# Recognizing a helical surface of geranyl transferase

A binder to this site on geranyl transferase, from Alphaproteobacteria, faced a mixed chemical problem. The site's helices displayed isoleucine, leucine and phenylalanine beside charged side chains, so covering nonpolar surface also meant accommodating groups that prefer water. All structures and outcomes described here were predicted by a structural model and, though plausible, were not verified by experiment.

Target sequence: MKNRLIKNTKKIDKFLINFLKQQKSSLLVKPMKYGVISGGKKIRSTIIFDIGKIFKLNEKRLINICAAVECIHSYSLIHDDLPCMDNDDFRRGKLSTHRKFGEATAVLAGSSLLTLAFEIITSKKNNLSSRQKSEIINLLANCSGHTDSYRFWFF

Starting binder, 82 residues: MRRLRRRRSRRLEEEADALVEQLRALGNSDDDPDDDADRDFRILALIIQLGDILDRAEEESSDPDDEPPDNAFRYIMRKLRR

Predicted complex (target, then binder):
């Protein structure tokens, strides 16, 4: 598991770094990168990738989906750490995004990672049909939305 | 607090078991020739949901070390191979 986790994390990180390089330069690219490339384990993506290989699913498609899932996951963690939410200064031993870049920048970087996930899914490079892209977007919205979101926690 | 965490963990395990059962059925049903692309997509959709559930279960463990979720992954792999 450890070696597969490291190998899969490197593949997904490489994809995300390359995808972000192709974006228009903005002040948000660095905090987005910090949030999604920060050396954390990509356990969710490793599970998706490893199970997908057992069913012999296309690797490019798996990497694309895993990258989008990691963007959404990182978005949720950035926002959960905010002072108005869990008010955490550290995430896995590193400064939270808002502590490193400021609260407003962290809000925008988190939101931008959510929208980047949809850019990744709709990219021509993922070898998905238009129908499949629509259905994956619907699935991710349902898994991340108000019905299953950890975002609807209340004090 | 511990009872709430245990209750949440049991619910997540039940959801994972349901998804694994659907995956097993699709993986064993390799005989529908007009739906190969659709079958692969259905498998992908289930794997995304399973990954989300397993990651939420890992967050409940709150282990800061590099320990991977081998137990959850091995549990899934054993179920898929039965």
């Amino acid at each position: 598991m450890k070696n597969r986790l490291i190998k899969n994390t490197k593949k997904i990180d490489k994809f995300l770094i390359n995808f972000l390089k192709q974006q228009k330069s903005s002040l948000l690219v660095k905090p987005m990168k910090y949030g999604v490339i920060s050396g954390g384990k990509k356990i969710r993506s490793t599970i998706i990738f490893d199970i997908g290989k057992i069913f012999k699913l296309n690797e490019k498609r798996l990497i694309n989906i895993c990258a989008a899932v990691e963007c959404i996951h990182s978005y949720s963690l950035i926002h959960d750490d905010l002072p108005c939410m869990d008010n955490d200064d550290f995430r896995r031993g590193k400064l939270s995004t808002h502590r490193k870049f400021g609260e407003a920048t962290a809000v925008l970087a988190g939101s931008s990672l959510l929208t980047l996930a949809f850019e990744i899914i709709t990219s021509k490079k993922n070898n998905l049909s238009s129908r499949q892209k629509s259905e994956i977007i619907n699935l991710l919205a349902n898994c991340s939305g108000h019905t299953d979101s950890y975002r609807f926690w209340f004090f | 607090m511990r009872r709430l965490r245990r209750r949440r963990s049991r619910r997540l395990e039940e959801e994972a078991d349901a998804l694994v059962e659907q995956l097993r059925a699709l993986g064993n049903s390799d005989d529908d020739p007009d739906d190969d692309a659709d079958r692969d997509f259905r498998i992908l959709a289930l794997i995304i949901q399973l990954g989300d559930i397993l990651d939420r279960a890992e967050e409940e463990s709150s282990d800061p070390d590099d320990e991977p979720p081998d137990n959850a992954f091995r549990y899934i792999m054993r179920k898929l191979r039965r």

The binder's second helix made most of the initial contacts. Its Phe41 lay against target Gln132, Glu135 and Ile136, its Leu44 and Ile48 met target Ile65, and its Asp38 and Asp55 paired with target Arg131 and Arg44. The first and third helices both reached target Phe55. Each trial applied mutations to the running best, initially this binder.

## Trial 1: I43V, L44Q, I48V, L80R

This combination ranked far worse than the starting design. Binder Ile43 and Leu80 had covered target Phe55, while binder Leu44 and Ile48 had shared target Ile65. The variant could not be placed reliably. Polar replacements for the leucines plausibly suited this oily surface poorly, although no mutation was tested alone.

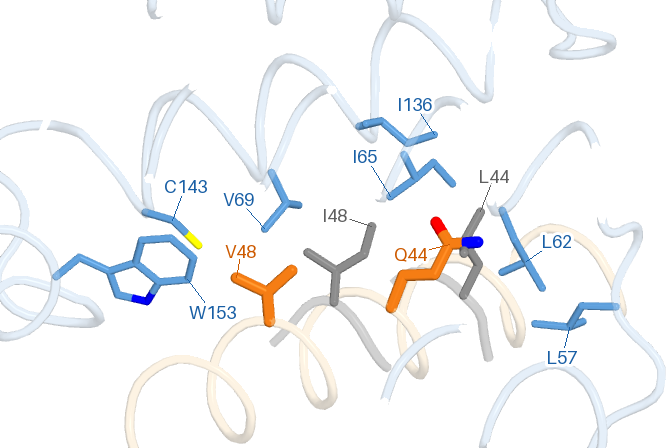
L44Q and I48V near target Leu57, Ile65 and Ile136, with old side chains gray, new ones orange and target residues blue. Throughout, dashed lines are the polar contacts of just the one model drawn; the text goes by what most predictions agree on, which may be fewer bonds.

## Trial 2: D40T, L44Y, Q49M

These mutations were expected to reduce affinity sharply. Binder Asp40 had touched target Leu57, binder Gln49 had touched target Leu139, and binder Leu44 had fitted against target Leu57, Arg61 and Ile65. No dependable complex emerged; tyrosine may have been too bulky for the leucine's place.

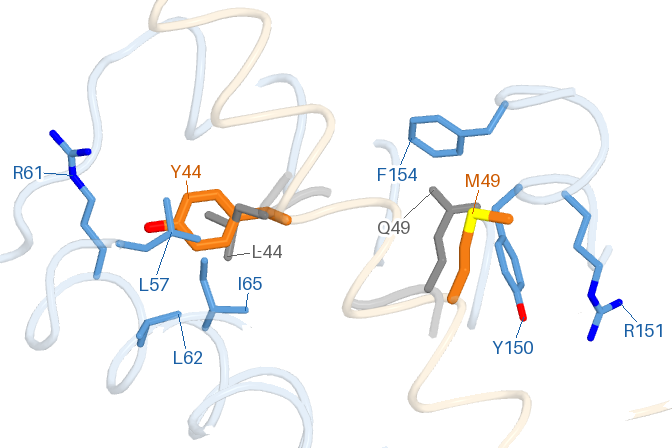
L44Y and Q49M with target Leu57, Arg61, Ile65 and Tyr150.

## Trial 3: F41D, A45P, D52A, P68V

The variant ranked worse, and its position became uncertain. Binder residue 41 lost the ring that had covered target Ile136, while proline, lacking an amide hydrogen, may have disturbed the second helix near target Leu139. The other mutations, near target Cys143 and Met1, could also have contributed.

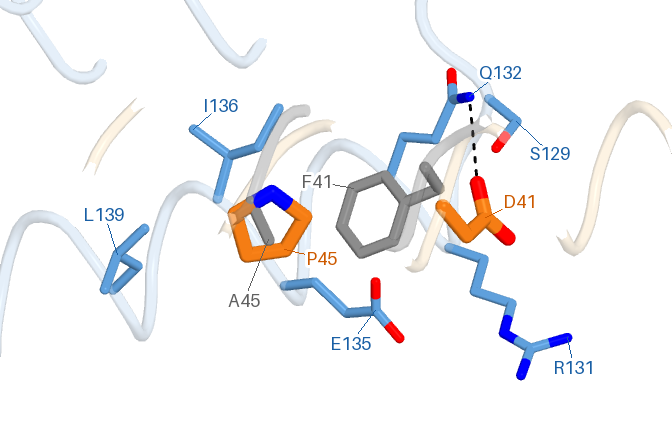
F41D and A45P facing target Gln132, Glu135, Ile136 and Leu139.

## Trial 4: E58D

E58D left predicted affinity essentially unchanged and was not retained. Either acid on the binder's second helix only grazed target Ile43. A new contact between binder Leu80 and target Ile51 brought no evident benefit.

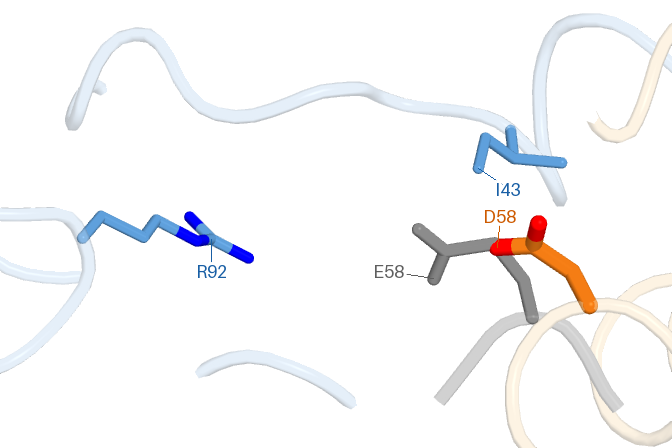
E58D beside target Ile43 and Arg92.

## Trial 5: F41L, A45K

The pair ranked level with the running best, which stayed in place. Binder Leu41 kept target Gln132 and Glu135 but lost Ile136. One turn along, binder Lys45 formed a salt bridge to target Glu135 and leaned on Leu139. Gain and loss may have cancelled.

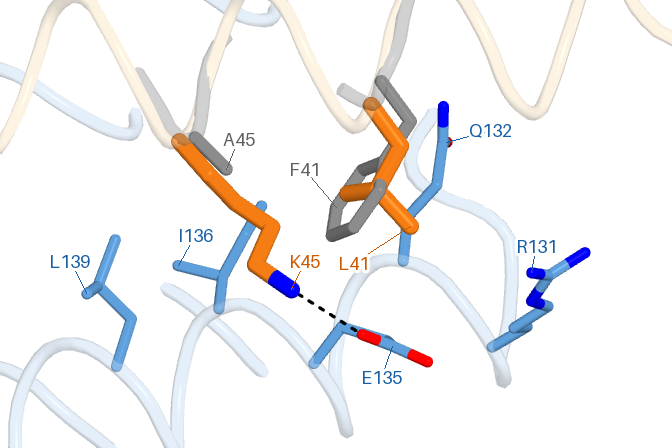
F41L and A45K with target Gln132, Glu135, Ile136 and Leu139.

## Trial 6: L23Q, D40T, I43A, I47V

Much weaker binding was predicted for this set. The original binder side chains had covered target Ile48, Ile51, Phe55 and Leu57, and the variant found no convincing placement. Shrinking some nonpolar groups while making another polar perhaps uncovered too much of that patch at once.

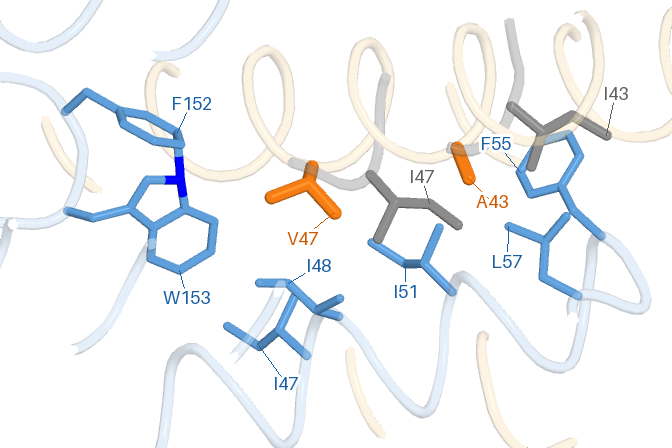
I47V and I43A opposite target Ile48, Ile51, Phe55 and Leu57.

## Trial 7: F41H, D55Q, F73T

The ranking hardly moved, and these mutations were set aside. In a shifted complex, binder His41 preserved the phenylalanine's contacts and hydrogen-bonded to target Glu135, while binder Ile76 reached target Ile51. Possibly offsetting this, binder Gln55 touched target Arg44 without a salt bridge, and binder Thr73 largely withdrew from target Met1, Ile47 and Asp50.

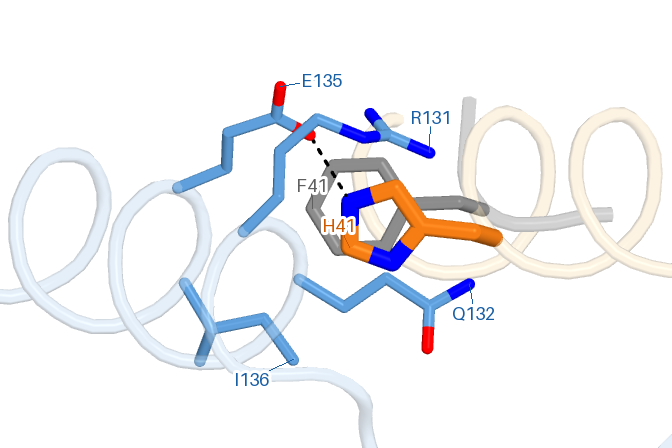
F41H among target Arg131, Gln132, Glu135 and Ile136.

## Trial 8: R56K

R56K was expected to leave affinity about the same and was not kept. Binder Arg56 had only brushed target Asp148, so there was probably little to lose. The binder shifted, placing its lysine near the similarly charged target Arg151 without apparent cost.

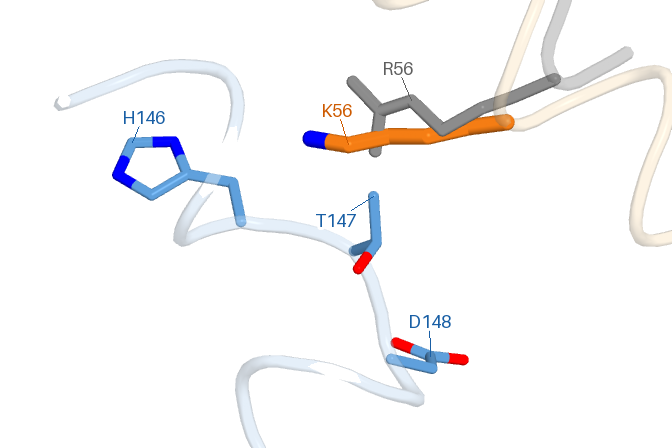
R56K near target His146, Thr147 and Asp148.

## Trial 9: I43M, I47R, L54F, D55Y

The modelled interface deteriorated severely, leaving no trustworthy arrangement. Binder Ile47 had rested on target Ile48 and Ile51, a likely hostile setting for arginine's charge. The accompanying mutations altered side chains facing target Phe55 and Ile47 and removed the acid paired with target Arg44.

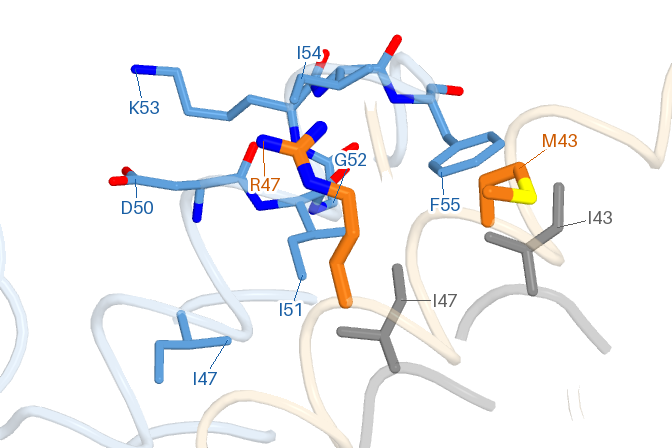
I47R and I43M, superimposed on the earlier binding arrangement, near target Ile47, Ile51 and Phe55.

## Trial 10: D40G, I48M

Together, D40G and I48M ranked far worse. With no reliable complex, the cause stayed unclear. Glycine may have loosened the second helix beside target Leu57, or methionine may have fitted target Ile65 and Leu139 less well than branched isoleucine.

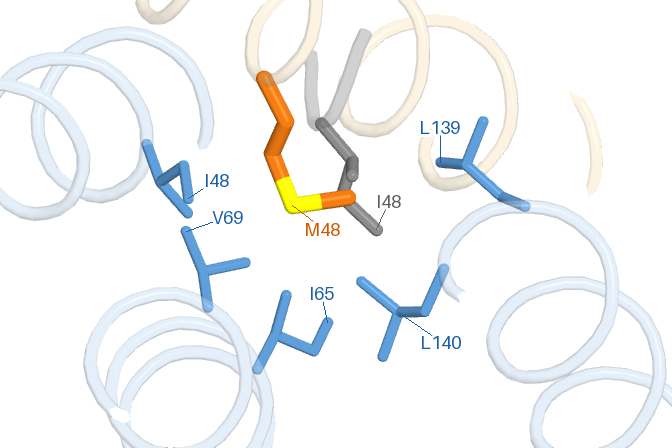
I48M amid target Ile48, Ile65, Val69 and Leu139.

## Trial 11: A37D, I47M, D52I, D66T

This variant was predicted to bind more weakly, despite new contacts. Binder Asp37 paired with target Arg61, binder Ile52 met target Cys143, and binder Met47 extended to target Gly52 and Leu57. In the binder's loop, Thr66 kept only the backbone hydrogen bond to target Lys41. The binder also shifted, separating its Leu23 from target Phe55 and its Leu44 from target Leu57, losses that perhaps outweighed the gains.

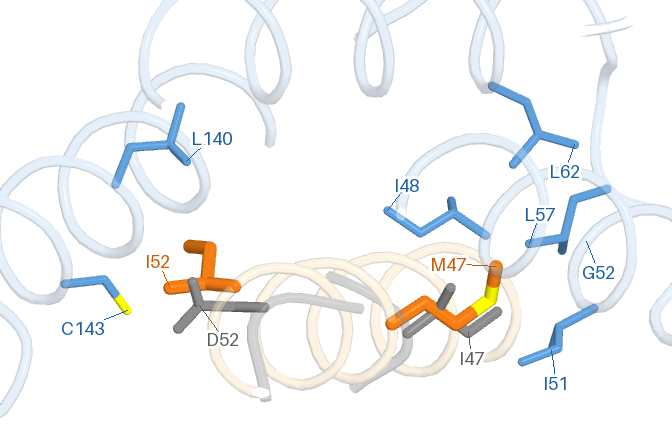
I47M and D52I with target Ile48, Ile51, Leu57 and Cys143.

## Trial 12: G27L, A37T, D38I, Q49F

Predicted affinity fell steeply with these mutations, and the bound geometry was unresolved. D38I removed the charge that had paired with target Arg131, while Q49F may have crowded target Leu139. Added hydrophobicity was evidently not sufficient in itself.

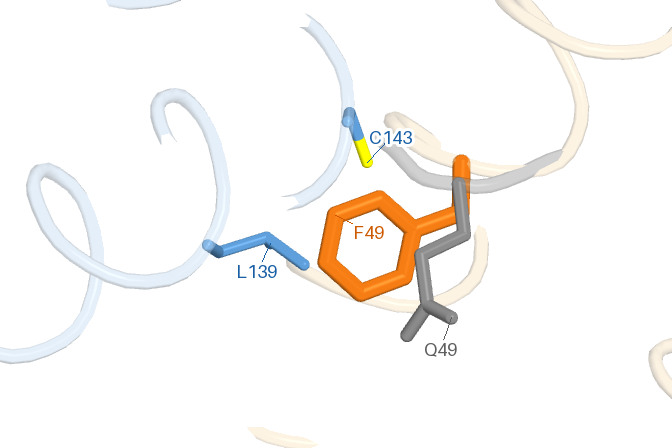
Q49F, overlaid on the earlier binding arrangement, beside target Leu139 and Cys143.

## Trial 13: L50T, D65N, D66W, M77F

The set ranked worse and gave no secure placement. The binder's loop lost its acids near target Lys41, its Met77 became a rigid aromatic beside target Ile54, and its Leu50 became more polar near target Ile51. Any of these could have been responsible.

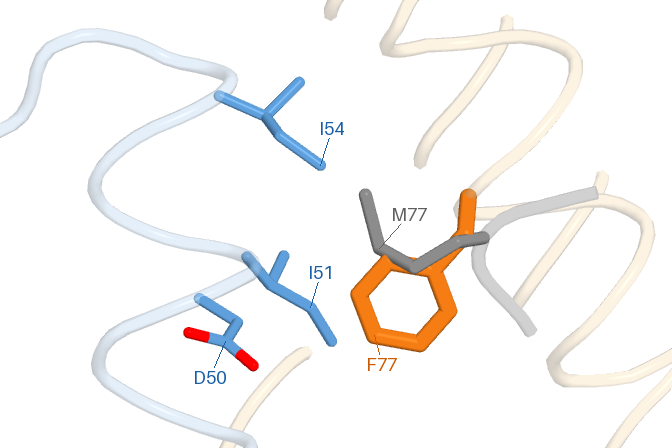
M77F next to target Asp50, Ile51 and Ile54.

## Trial 14: I47A

I47A alone was predicted to bind more tightly and became the running best. The small alanine still touched target Ile48 and Ile51, and the binder resettled so that its Leu23, Leu50 and Ile76 all reached target Ile51. Removing bulk apparently let all three helices gather around that residue. The improvement came despite losing the salt bridge to target Arg131 and the contact of binder Leu44 with target Leu57.

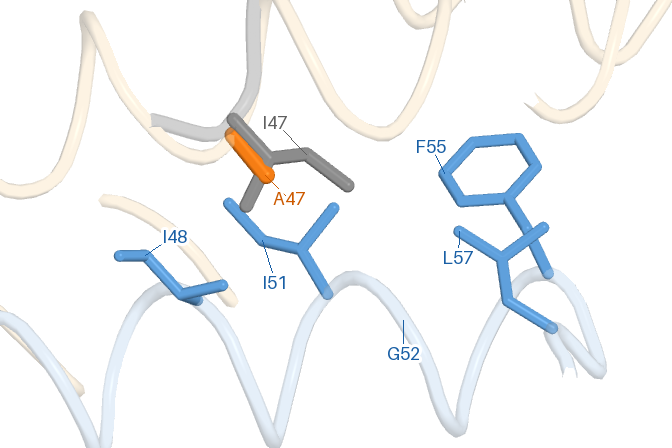
I47A facing target Ile48, Ile51 and Phe55.

## Trial 15: A45M, D55G

The modelled interface improved, and both mutations were carried forward. Where binder Ala45 had scarcely reached target Leu139, methionine spread across target Glu135, Ile136 and Leu139. Binder Gly55 gave up the salt bridge to target Arg44, but binder Glu59 took it over. The pair thus seemed to add nonpolar coverage while keeping the arginine partnered.

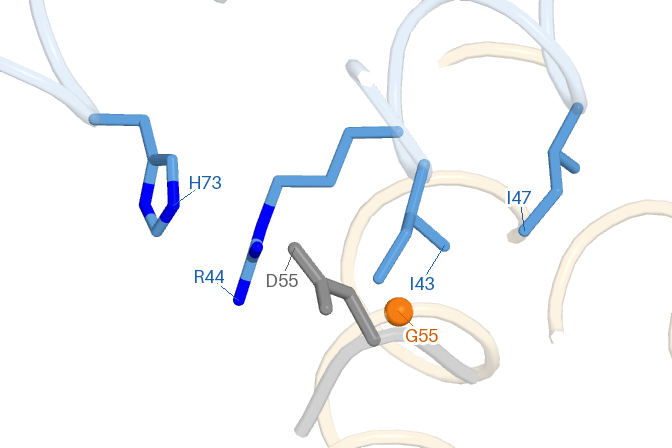
D55G near target Ile43, Arg44, Ile47 and His73.

## Trial 16: G27K, D34Q, E58D, F73Y

These mutations were expected to enhance affinity and entered the running best. Binder Tyr73, with its added hydroxyl, hydrogen-bonded to target Asp50 and also touched Met1. Binder Lys27 lay against target Phe55, binder Asp58 paired with target Lys41, and binder Gln34 made no lasting contact. E58D alone had been neutral on the starting design, suggesting that the benefit came from its companions or its new context.

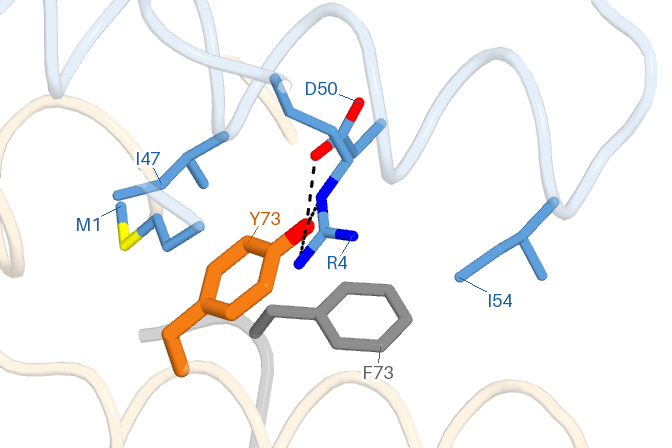
F73Y with target Met1, Arg4, Ile47 and Asp50.

## Trial 17: F41D, I43M, G55A, L80M

This variant ranked far below the running best. Binder Asp41 gained a salt bridge to target Arg131 and a hydrogen bond to Gln132, but abandoned target Leu128, Glu135 and Ile136. As the complex shifted, binder Met43 lost target Leu57 and binder Met80 lost target Ile51, although binder Ala55 touched target Arg44. The polar gains probably could not repay the lost packing.

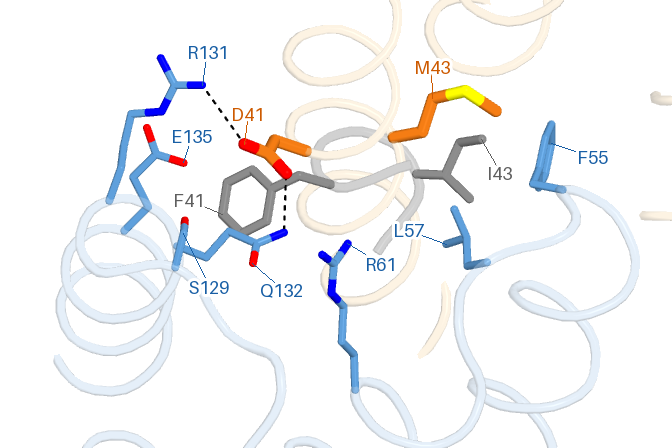
F41D and I43M with target Phe55, Leu57, Arg131 and Gln132.

## Trial 18: D17R, D38E, I43V

Tighter binding was predicted, and all three mutations were kept. Binder Glu38, a methylene longer than aspartate, restored the salt bridge to target Arg131. Binder Val43 still covered target Phe55 and Leu57, which suggested that I43V had not been the main liability in trial 1. Binder Arg17 had no stable target contact to explain any contribution.

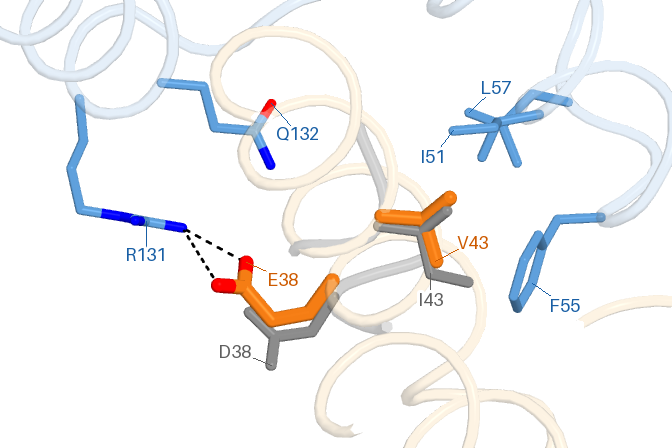
I43V and D38E beside target Phe55, Leu57 and Arg131.

## Trial 19: D40N, L50A, D52E, P69V

The combination ranked better and was adopted. Binder Asn40 stayed on target Leu57, and binder Glu52 preserved the contacts that aspartate had by then acquired with target Arg44 and Cys143. Binder Ala50 and Val69 largely withdrew from the target, while binder Ala47 regained target Ile48. These contacts did not clearly explain the gain.

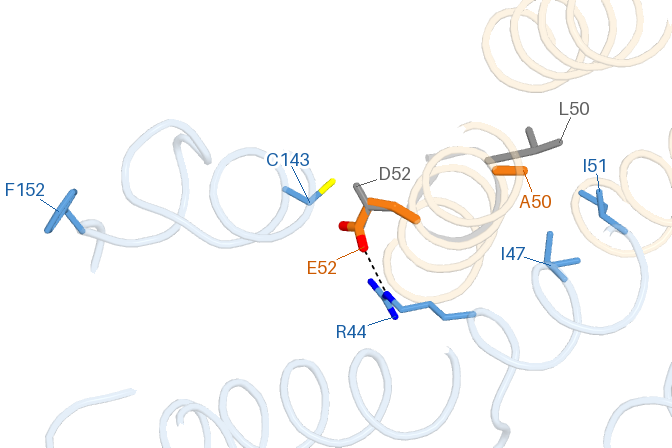
D52E and L50A near target Arg44, Ile47, Ile51 and Cys143.

## The resulting binder

The design from trial 19 was the overall best, ranking far better than the start with a confidently predicted interface. It combined all the mutations of trials 14, 15, 16, 18 and 19.

Final sequence: MRRLRRRRSRRLEEEARALVEQLRALKNSDDDPQDDAERNFRVLMLAIQAGEILGRADEESSDPDDEPVDNAYRYIMRKLRR

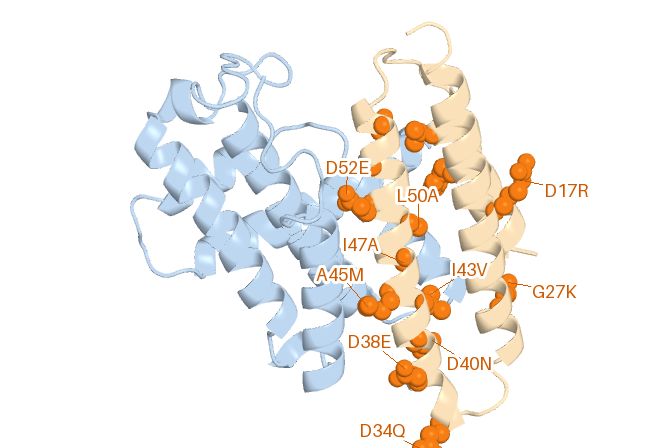
The whole final complex, with the target pale blue, the binder pale orange and side chains that differ from the start as orange spheres.

## What the target asked of a binder

The predictions favored a nonpolar core of carefully sized side chains. Alanine at binder position 47, the only improvement isolated by a single mutation, appeared to let the helices close around target Ile51. Binder Leu23, Val43 and Leu80 covered target Phe55, binder Leu44 and Ile48 held target Ile65, and binder Phe41 and Met45 spanned target Gln132 to Leu139. Leucine and histidine were tolerated at position 41 in the combinations tried.

Around that core, the favored designs matched polar partners. Binder acids at position 38, at 52 and 59, and at 58 met target Arg131, Arg44 and Lys41 respectively, while binder Tyr73 hydrogen-bonded to target Asp50.

The predictions disfavored binders with aspartate at 41, proline at 45, long or charged side chains at 47, or the replacements tried for Leu44, Ile48 and Leu80, although each of these warnings came from combined mutations. Salt bridges appeared useful chiefly when the nonpolar packing stayed intact.